The starting design was an antibody Fv directed at a pilus assembly protein from Paraburkholderia, possibly a single domain of it.

Target sequence: MPAATELGHTFELQAGLSLEQQLQSWAHDAGWTLTWNLTDDWVVPGNKSYGTDFAQAAQQVIEQAANNGADIRADLYSGNRSLVVHQAGAVR

Starting design: VH: EVQLVESGGGLVQPKGSLKLSCAASGFTFSDYQMNWVRQAPGKGLEWVARIFTKANNYVTYYADSVKDRFTISRDDSQSMLYLQMNNLKTEDTAMYYCVRGGFSYWGQGTSVTVSS VL: DIQMTQSPASLSASVGETVTITCRASGNVGGFVAWFQQKQGKSPQLLVYNANRLADGVPSRFSGSGSGTQYSLKINSLQPEDFGSYYCQHSDDYPWTFGGGTKLEIK

A model of the two together, with the target as the first chain:
């Protein structure tokens, strides 16, 4: 576990912790800026691993939440290494 | 209020074709991924197809049961979702629902019967 | 592909009883499980998402729980309007499959 973490950043959701707080930590570790433009947040109900690429991992999490009743989306700005999570249909 | 209204269902012979439509209103349609879900008479729910938004290059996904026979598409300027169904089989007989994003809003469905 | 195995397929209960419906995922879905109610002749409606969050307007007698591969929907103090069919669904990755359904009937 420590050796695998030191060789590459595996992005894992942990049960019982805020989704936003975990994604902020992922972004920090990957050198990305995460903007959370929502008033809502979720306590993650289960552990799950998402691999080593922050953008793909974060997008998958947001899509899974969006596929599961949340009206949210993520806009990816690769040139600035920025991810914005906001209400679907909202203007930035 | 969010509304999804399906149309285009009907009776069709096997190997025939049919195009379903879904008119959306009450929300910014272009910001939402969209799905078709079907339910055969007396049976459970089966996800059929999804189309993502322009921001995701309109990527599409299909259930194996309909792959290469059905085509999902959308017209954001008219707030319309479509399902082109070709080479229809009797097992495609179902109520077809237009479903927004994370399955939070469902239309009332349009009935498709494939029978000789 | 992740399969959702829902049980029981049918259930008879009286008004006022508490019932539990379960879904087992064939792999870890991370808590991205939703529950839907479908009344006879109507479209499905979302009840629960993210395993344990109630959709807007859903009575508090409904609750969801679970993690990993095991998920449950509990309905406390059944009301006449609760009879119908219930489906679970995962949103881990495509295909976004539903459980086989549970028909809840009045007895």
């Amino acid at each position: 576990m420590p050796a695998a973490t030191e060789l590459g950043h595996t992005f894992e959701l942990q049960a019982g912790l805020s989704l936003e707080q975990q994604l902020q930590s992922w972004a920090h570790d990957a050198g990305w800026t995460l903007t959370w433009n929502l008033t809502d947040d979720w306590v993650v109900p289960g552990n799950k691993s998402y691999g080593t690429d922050f953008a793909q991992a974060a997008q998958q999490v947001i899509e899974q939440a969006a596929n599961n009743g949340a009206d949210i989306r993520a806009d990816l700005y690769s040139g600035n290494r920025s991810l914005v999570v906001h209400q679907a249909g909202a203007v930035r | 209020e969010v509304q999804l209204v399906e149309s285009g269902g009907g009776l069709v012979q096997p190997k025939g074709s049919l195009k379903l439509s879904c008119a959306a209103s009450g929300f910014t349609f272009s910001d939402y991924q969209m799905n078709w879900v079907r339910q055969a008479p007396g049976k459970g729910l089966e996800w059929v197809a999804r189309i993502f938004t322009k921001a995701n290059n309109y990527v599409t996904y299909y259930a194996d049961s309909v792959k290469d026979r059905f085509t999902i598409s959308r017209d954001d300027s008219q707030s319309m979702l479509y399902l082109q169904m070709n080479n229809l089989k009797t097992e495609d007989t179902a109520m077809y629902y237009c479903v927004r994003g994370g399955f939070s809003y469902w239309g009332q469905g349009t009935s498709v019967t494939v029978s000789s | 592909d992740i399969q959702m195995t829902q049980s029981p397929a049918s259930l008879s209960a009286s008004v006022g009883e508490t019932v539990t419906i379960t879904c087992r995922a064939s792999g870890n879905v991370g808590g991205f499980v939703a529950w839907f109610q479908q009344k006879q002749g109507k479209s499905p409606q979302l009840l629960v998402y993210n395993a344990n969050r109630l959709a807007d307007g859903v009575p508090s007698r409904f609750s969801g729980s679970g993690s990993g591969t095991q998920y449950s929907l509990k309905i406390n103090s059944l009301q006449p309007e609760d009879f119908g069919s219930y489906y679970c669904q995962h949103s881990d990755d495509y295909p976004w499959t539903f459980g086989g359904g549970t028909k809840l009937e009045i007895k």

Every structure and outcome here reflects a computational prediction of the interface, not a laboratory measurement. Residues are numbered sequentially along each chain, without an antibody numbering scheme.

The Fv sat over the end of a target helix, Gln64 to Asn68, and the neighboring loops. Heavy-chain Gln33 and Arg50 hydrogen-bonded to target Asn67, while light-chain Phe32, Tyr49, Asn50 and Ser91 surrounded target Asn68. Around this center, salt bridges joined heavy-chain Asp31 and Arg100 to target Arg73 and Asp71, and light-chain Arg53 and Asp92 to target Asp40 and Lys48, respectively. This Fv was the first baseline, the best design so far, on which mutations were made and against which they were judged.

## Design 1

Heavy-chain Arg100 to Val replaced the CDR-H3 residue that formed a salt bridge with target Asp71. The mutation was predicted to destabilize the complex and was dropped. The variant could not be placed reliably on the target, so its contacts were unknown. A short, uncharged valine presumably could not satisfy the aspartate.

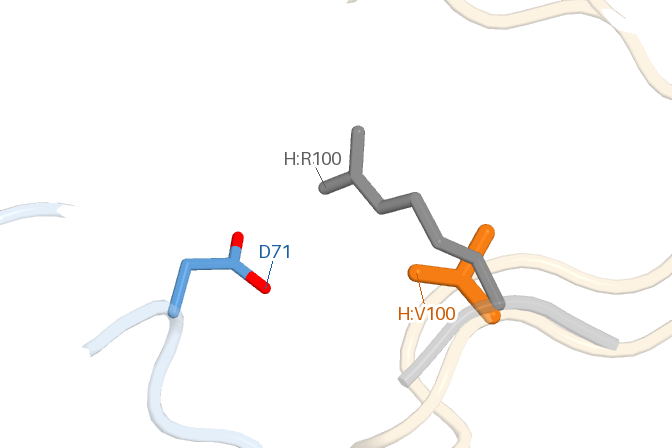
Heavy-chain Arg100 to Val is overlaid on the baseline pose near target Asp71, with the old side chain gray, the new one orange and the target blue. In every panel, a dashed line is a polar contact in that particular model; the discussion ignores those that don't recur across predictions.

## Design 2

Heavy-chain Phe103 to Lys changed a CDR-H3 residue that only grazed target Asn67. The variant was predicted to bind more tightly and became the baseline. Lys103 packed against target Asp71, and its backbone hydrogen-bonded to Asp71 and Gly69, taking over the latter bond from heavy-chain Gly102. A flexible, positive side chain probably suited this acidic spot, although no new salt bridge appeared.

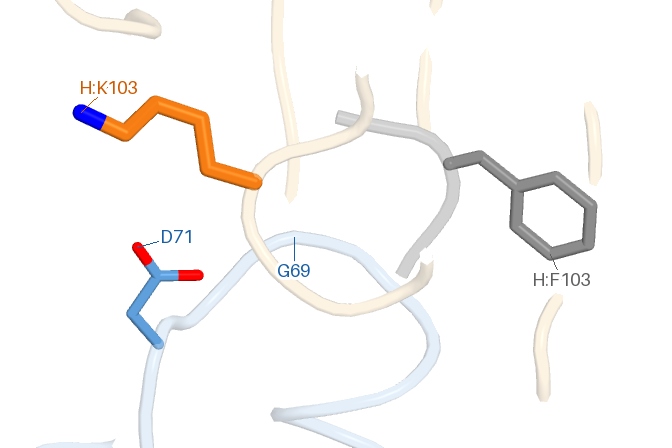
Heavy-chain Phe103 to Lys is shown with target Gly69 and Asp71, the earlier binder overlaid on the new pose.

## Design 3

Light-chain Asp92 to Ser altered a CDR-L3 residue that formed a salt bridge with target Lys48 and hydrogen-bonded to target Gln64 through both side chain and backbone. The predicted effect on binding was unfavorable, and Asp92 stayed. Serine kept only the backbone bond, suggesting that the carboxylate's interactions mattered.

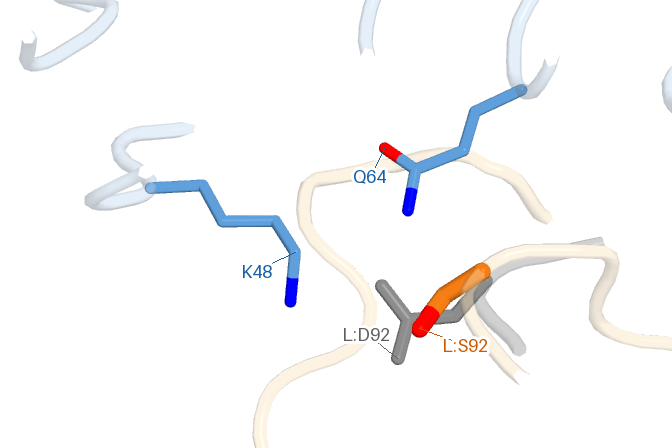
Light-chain Asp92 to Ser is shown with target Lys48 and Gln64.

## Design 4

Light-chain Asn50 to Leu and Ala51 to Gly were made together in CDR-L2. Asn50 had bonded through its backbone to target Asn68, and Ala51 had rested against target Pro45. This form was predicted to grip the target far more tightly, and both mutations entered the baseline.

Leu50 retained the backbone bond and packed against target Trp42, Pro45, Ala65 and Asn68, while Gly51 scarcely reached Pro45. Elsewhere, light-chain Gly30 gained a backbone hydrogen bond with target Gly46, and light-chain Val33 lost one to target Asn68. Leucine plausibly filled a largely nonpolar patch, with glycine perhaps making room, but neither mutation was tested alone.

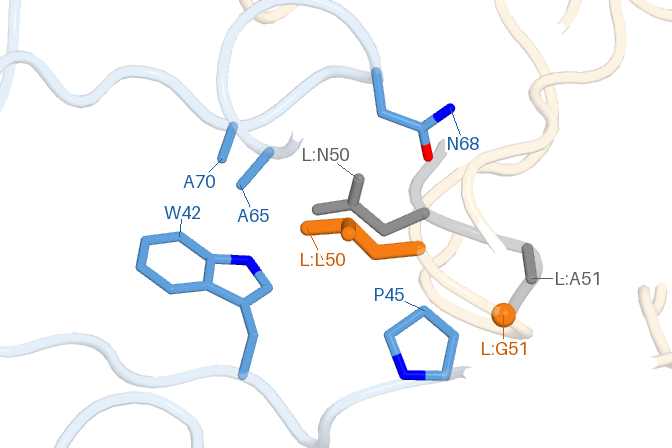
Light-chain Asn50 to Leu and Ala51 to Gly are shown with target Trp42, Pro45, Ala65, Asn68 and Ala70.

## Design 5

Light-chain Asp92 to Asn put a neutral amide in place of the carboxylate that engaged target Lys48 and Gln64. Introduced into the baseline, it loosened predicted binding and was not kept. Asn92 held the backbone bond to Gln64 but lost the side-chain bond, and the salt bridge to Lys48 became a hydrogen bond. As asparagine nearly matches aspartate in size, the missing charge was the likely cause, as with serine.

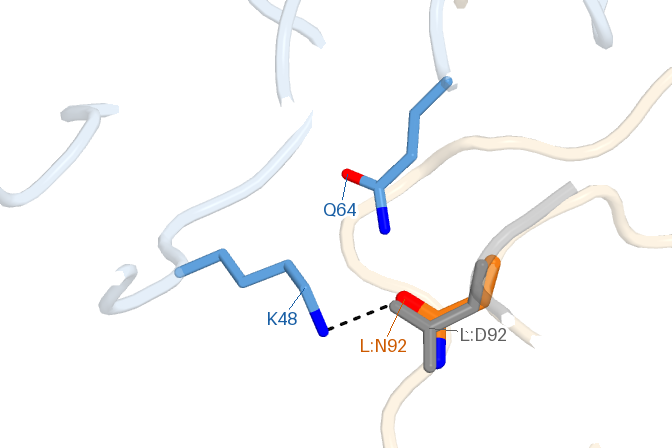
Light-chain Asp92 to Asn is shown with target Lys48 and Gln64.

## Design 6

Heavy-chain Lys103 to Phe restored the original residue where the lysine backbone bonded to target Gly69 and Asp71. The reversion destabilized the modelled complex, so lysine remained. Phe103 merely brushed target Asn67, and the Gly69 bond returned to heavy-chain Gly102. The CDR-L2 mutations had apparently not removed the preference for lysine.

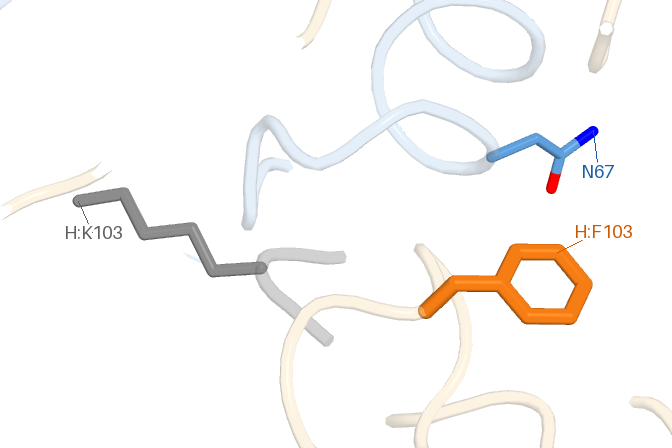
Heavy-chain Lys103 to Phe is shown with target Asn67, the earlier binder overlaid on the new pose.

## Design 7

Heavy-chain Gly101 to Thr added a side chain where CDR-H3 made only marginal contact with target Ala66 and Asp71. The variant was computed to bind more tightly than the baseline and replaced it. Thr101 packed against target Asn67, although heavy-chain Lys103 lost its backbone bond to target Asp71. A compact side chain probably filled spare room beside the helix, outweighing that loss.

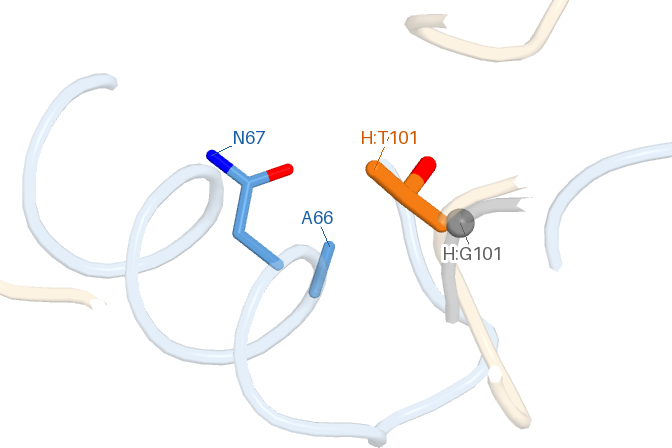
Heavy-chain Gly101 to Thr is shown with target Ala66 and Asn67.

## Design 8

Heavy-chain Lys103 to Phe was repeated with Thr101 in place. Here the lysine packed against target Asp71 and shared a backbone hydrogen bond with target Gly69. The computed verdict was unfavorable, and the baseline stood. Phe103 made neither contact, and heavy-chain Asp31 and Gln33 lost their respective bonds to target Gly89 and Asn67. Lysine's advantage thus seemed not to require its earlier backbone bond to Asp71.

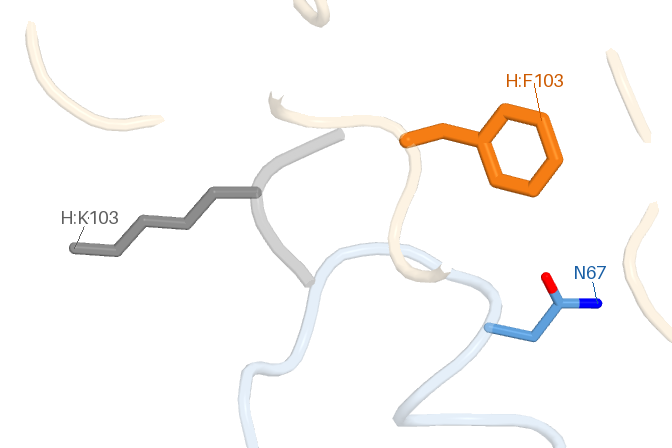
Heavy-chain Lys103 to Phe is shown near target Asn67, with the baseline superimposed on the new pose.

## Design 9

Light-chain Gly30 to Asp changed a CDR-L1 residue whose backbone bonded to that of target Gly46. This form was expected to hold the target less tightly and was set aside. Asp30 formed a salt bridge with target Lys48, but the Gly46 bond disappeared, as did the bonds from light-chain Asn28 to target Asn47 and Lys48. The new charge pair apparently did not repay the disturbance to the loop.

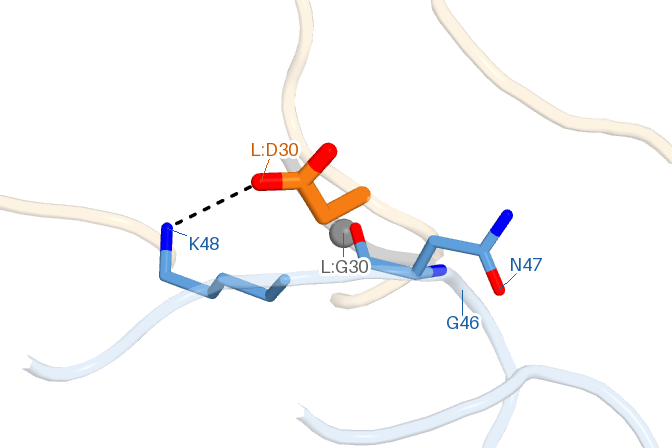
Light-chain Gly30 to Asp is shown with target Gly46, Asn47 and Lys48.

## Design 10

Light-chain Ser91 to Asn enlarged a CDR-L3 residue that lay against target Asn67 and Asn68 and hydrogen-bonded to both. The mutation weakened predicted binding and was discarded. Asn91 still touched both residues but bonded to neither, and light-chain Phe32 lost its packing against Asn68. The site probably accommodated a small hydroxyl better than a longer amide.

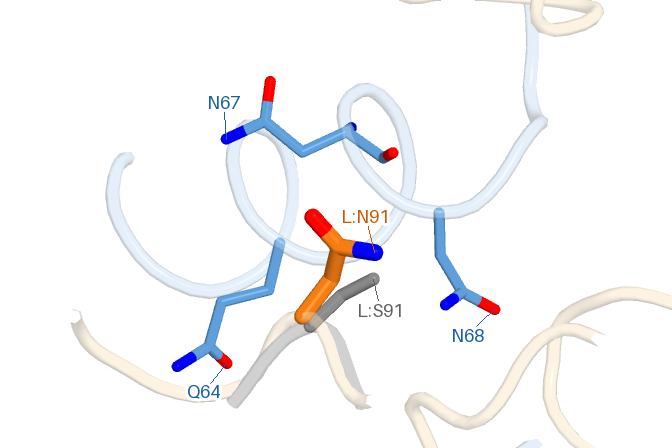
Light-chain Ser91 to Asn is shown with target Gln64, Asn67 and Asn68.

## Design 11

Light-chain Val33 to Pro altered a CDR-L1 residue in only faint contact with target Asn68. It was predicted to destabilize the complex severely, and valine was retained. Proline's own contact was equally faint, so direct contacts did not explain the result. Light-chain Phe32 traded packing against target Asn68 for Pro45, and light-chain Leu50 lost its packing against Pro45. Proline, rigid and lacking a backbone NH, may have distorted the support for these residues.

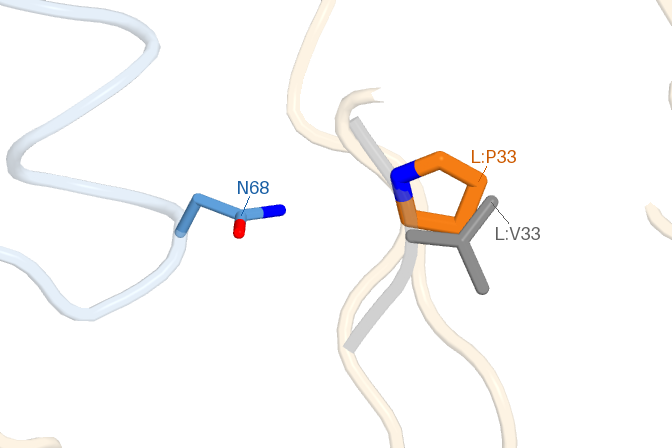
Light-chain Val33 to Pro is shown with target Asn68.

## Design 12

Light-chain Gly30 to Asp was combined with light-chain Trp96 to His. Gly30 had bonded to target Gly46, whereas Trp96, in CDR-L3, had no consistent target contact. The variant was predicted to bind less tightly than the baseline, and neither mutation was kept. Asp30 preserved the Gly46 bond while pairing with target Lys48, and His96 just reached target Asn67. Light-chain Asn28 again lost its bonds, a possible cause, though removing the tryptophan may also have contributed.

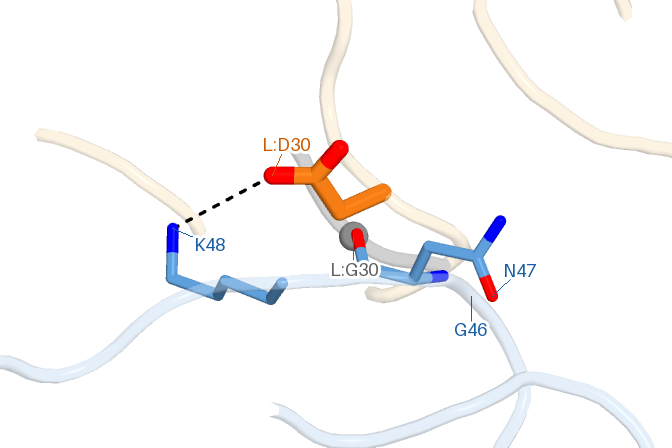
Light-chain Gly30 to Asp, from this pair, is shown with target Gly46, Asn47 and Lys48.

## Design 13

Light-chain Gly30 to Thr placed an uncharged, branched residue at the position bonded to target Gly46. The modelled effect on binding was unfavorable, and glycine stayed. Thr30 kept that bond and packed against target Lys48, yet light-chain Asn28 lost its bonds to target Asn47 and Lys48. Since threonine and aspartate shared this effect, the difficulty probably lay in adding a side chain, whatever its charge.

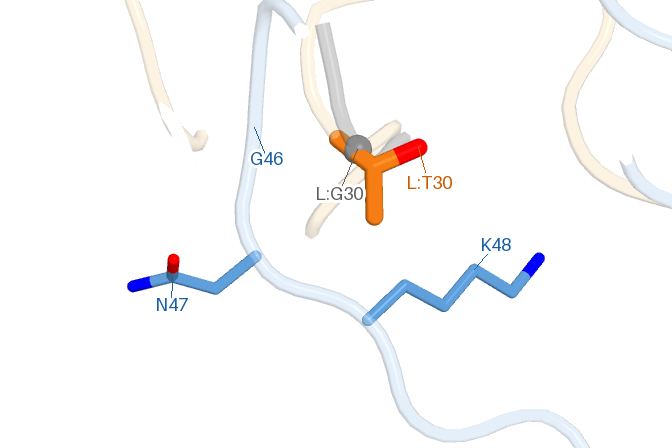
Light-chain Gly30 to Thr is shown with target Gly46, Asn47 and Lys48.

## Design 14

Heavy-chain Gly102 to His and light-chain Gly30 to Asp replaced glycines that bonded to the backbones of target Ala66 and Gly46, respectively. This form was predicted to grip the target far less tightly and was dropped. Both bonds vanished, with His102 instead lying against Ala66 and Asp30 pairing with target Lys48. Heavy-chain Asp31 and Tyr32 and light-chain Asn28 also lost hydrogen bonds. The drop exceeded that for Asp30 alone, suggesting that histidine crowded the close approach of CDR-H3, although it was not tested separately.

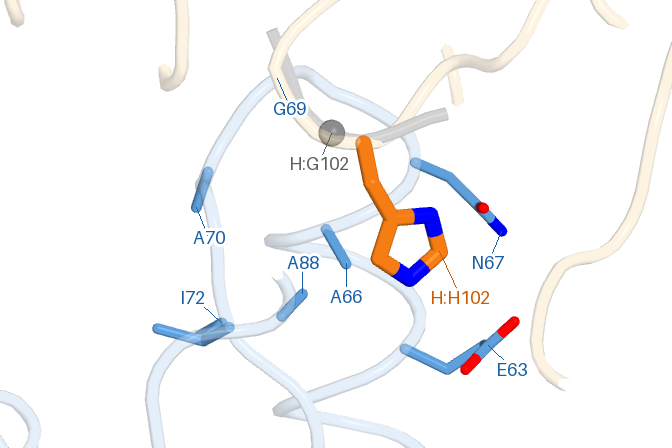
Heavy-chain Gly102 to His is shown among target residues including Glu63, Ala66, Asn67 and Gly69.

## Design 15

Heavy-chain Thr101 to Trp put a large aromatic residue where threonine packed against target Asn67. The mutation loosened computed binding, so threonine remained. Trp101 also lay against Asn67 but found no new partner, while heavy-chain Arg50 lost its packing there. Given the earlier result with glycine, this position seemed to prefer modest bulk.

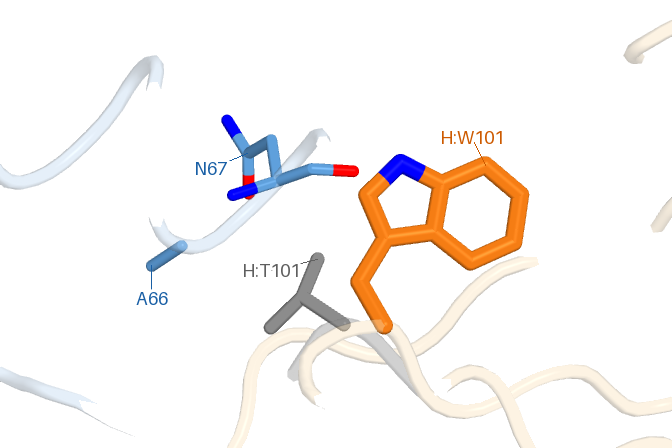
Heavy-chain Thr101 to Trp is shown with target Ala66 and Asn67.

## Design 16

Heavy-chain Phe52 to Arg, in CDR-H2, accompanied light-chain Gly30 to Asp. Phe52 had skimmed target Glu63, and Gly30 had bonded to target Gly46. The pair was predicted to destabilize the complex and was not adopted. Arg52 and Asp30 formed salt bridges with target Glu63 and Lys48, respectively. However, the Gly46 bond was lost, along with those from light-chain Asn28 and heavy-chain Gln33. These losses may have outweighed the added charge pairs, and the effect of Arg52 alone remained unknown.

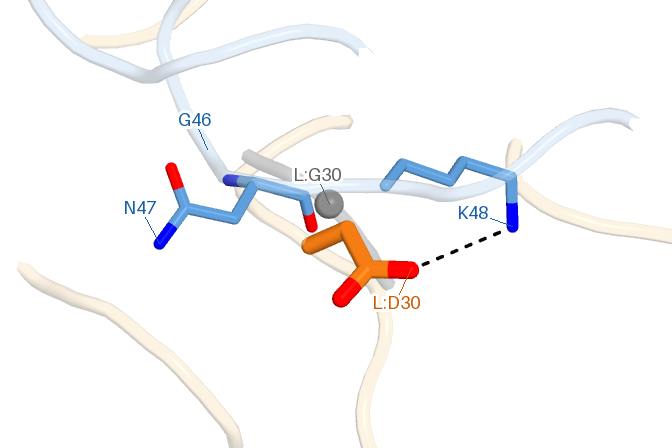
Light-chain Gly30 to Asp is shown in this variant beside target Gly46, Asn47 and Lys48.

## The final design and the target's preferences

The best design overall was Design 7, which carried heavy-chain Gly101 to Thr and Phe103 to Lys with light-chain Asn50 to Leu and Ala51 to Gly. It was predicted to bind far better than the starting design, and its interface was modelled with confidence.

Final design: VH: EVQLVESGGGLVQPKGSLKLSCAASGFTFSDYQMNWVRQAPGKGLEWVARIFTKANNYVTYYADSVKDRFTISRDDSQSMLYLQMNNLKTEDTAMYYCVRTGKSYWGQGTSVTVSS VL: DIQMTQSPASLSASVGETVTITCRASGNVGGFVAWFQQKQGKSPQLLVYLGNRLADGVPSRFSGSGSGTQYSLKINSLQPEDFGSYYCQHSDDYPWTFGGGTKLEIK

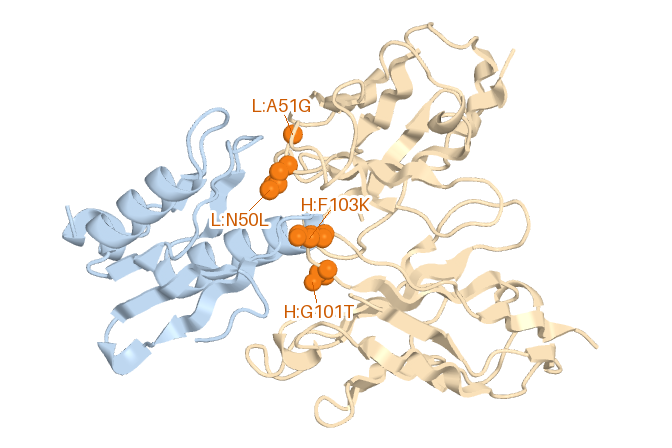
The whole final complex is shown with the target pale blue, the binder pale orange and the side chains that differ from the start as orange spheres.

The predictions favored a close fit around target Ala66 to Gly69, made with small residues: a hydroxyl at light-chain Ser91, modest bulk at heavy-chain Thr101 and, probably, no side chain at heavy-chain Gly102. Light-chain Phe32 and Tyr49, which were never varied, added aromatic packing. The nearby nonpolar patch of target Trp42, Pro45 and Ala65 was better served by light-chain Leu50 paired with Gly51.

Around this core, the predictions favored complementary charge, with heavy-chain Arg100 and Lys103 beside target Asp71 and light-chain Asp92 opposite target Lys48. The salt bridges from heavy-chain Asp31 and light-chain Arg53 persisted but went untested. The predictions argued against neutralizing the tested charges, putting large rings at heavy-chain positions 101 to 103, placing proline at light-chain position 33, or replacing light-chain Gly30, where even a new salt bridge did not appear to make up for lost hydrogen bonds.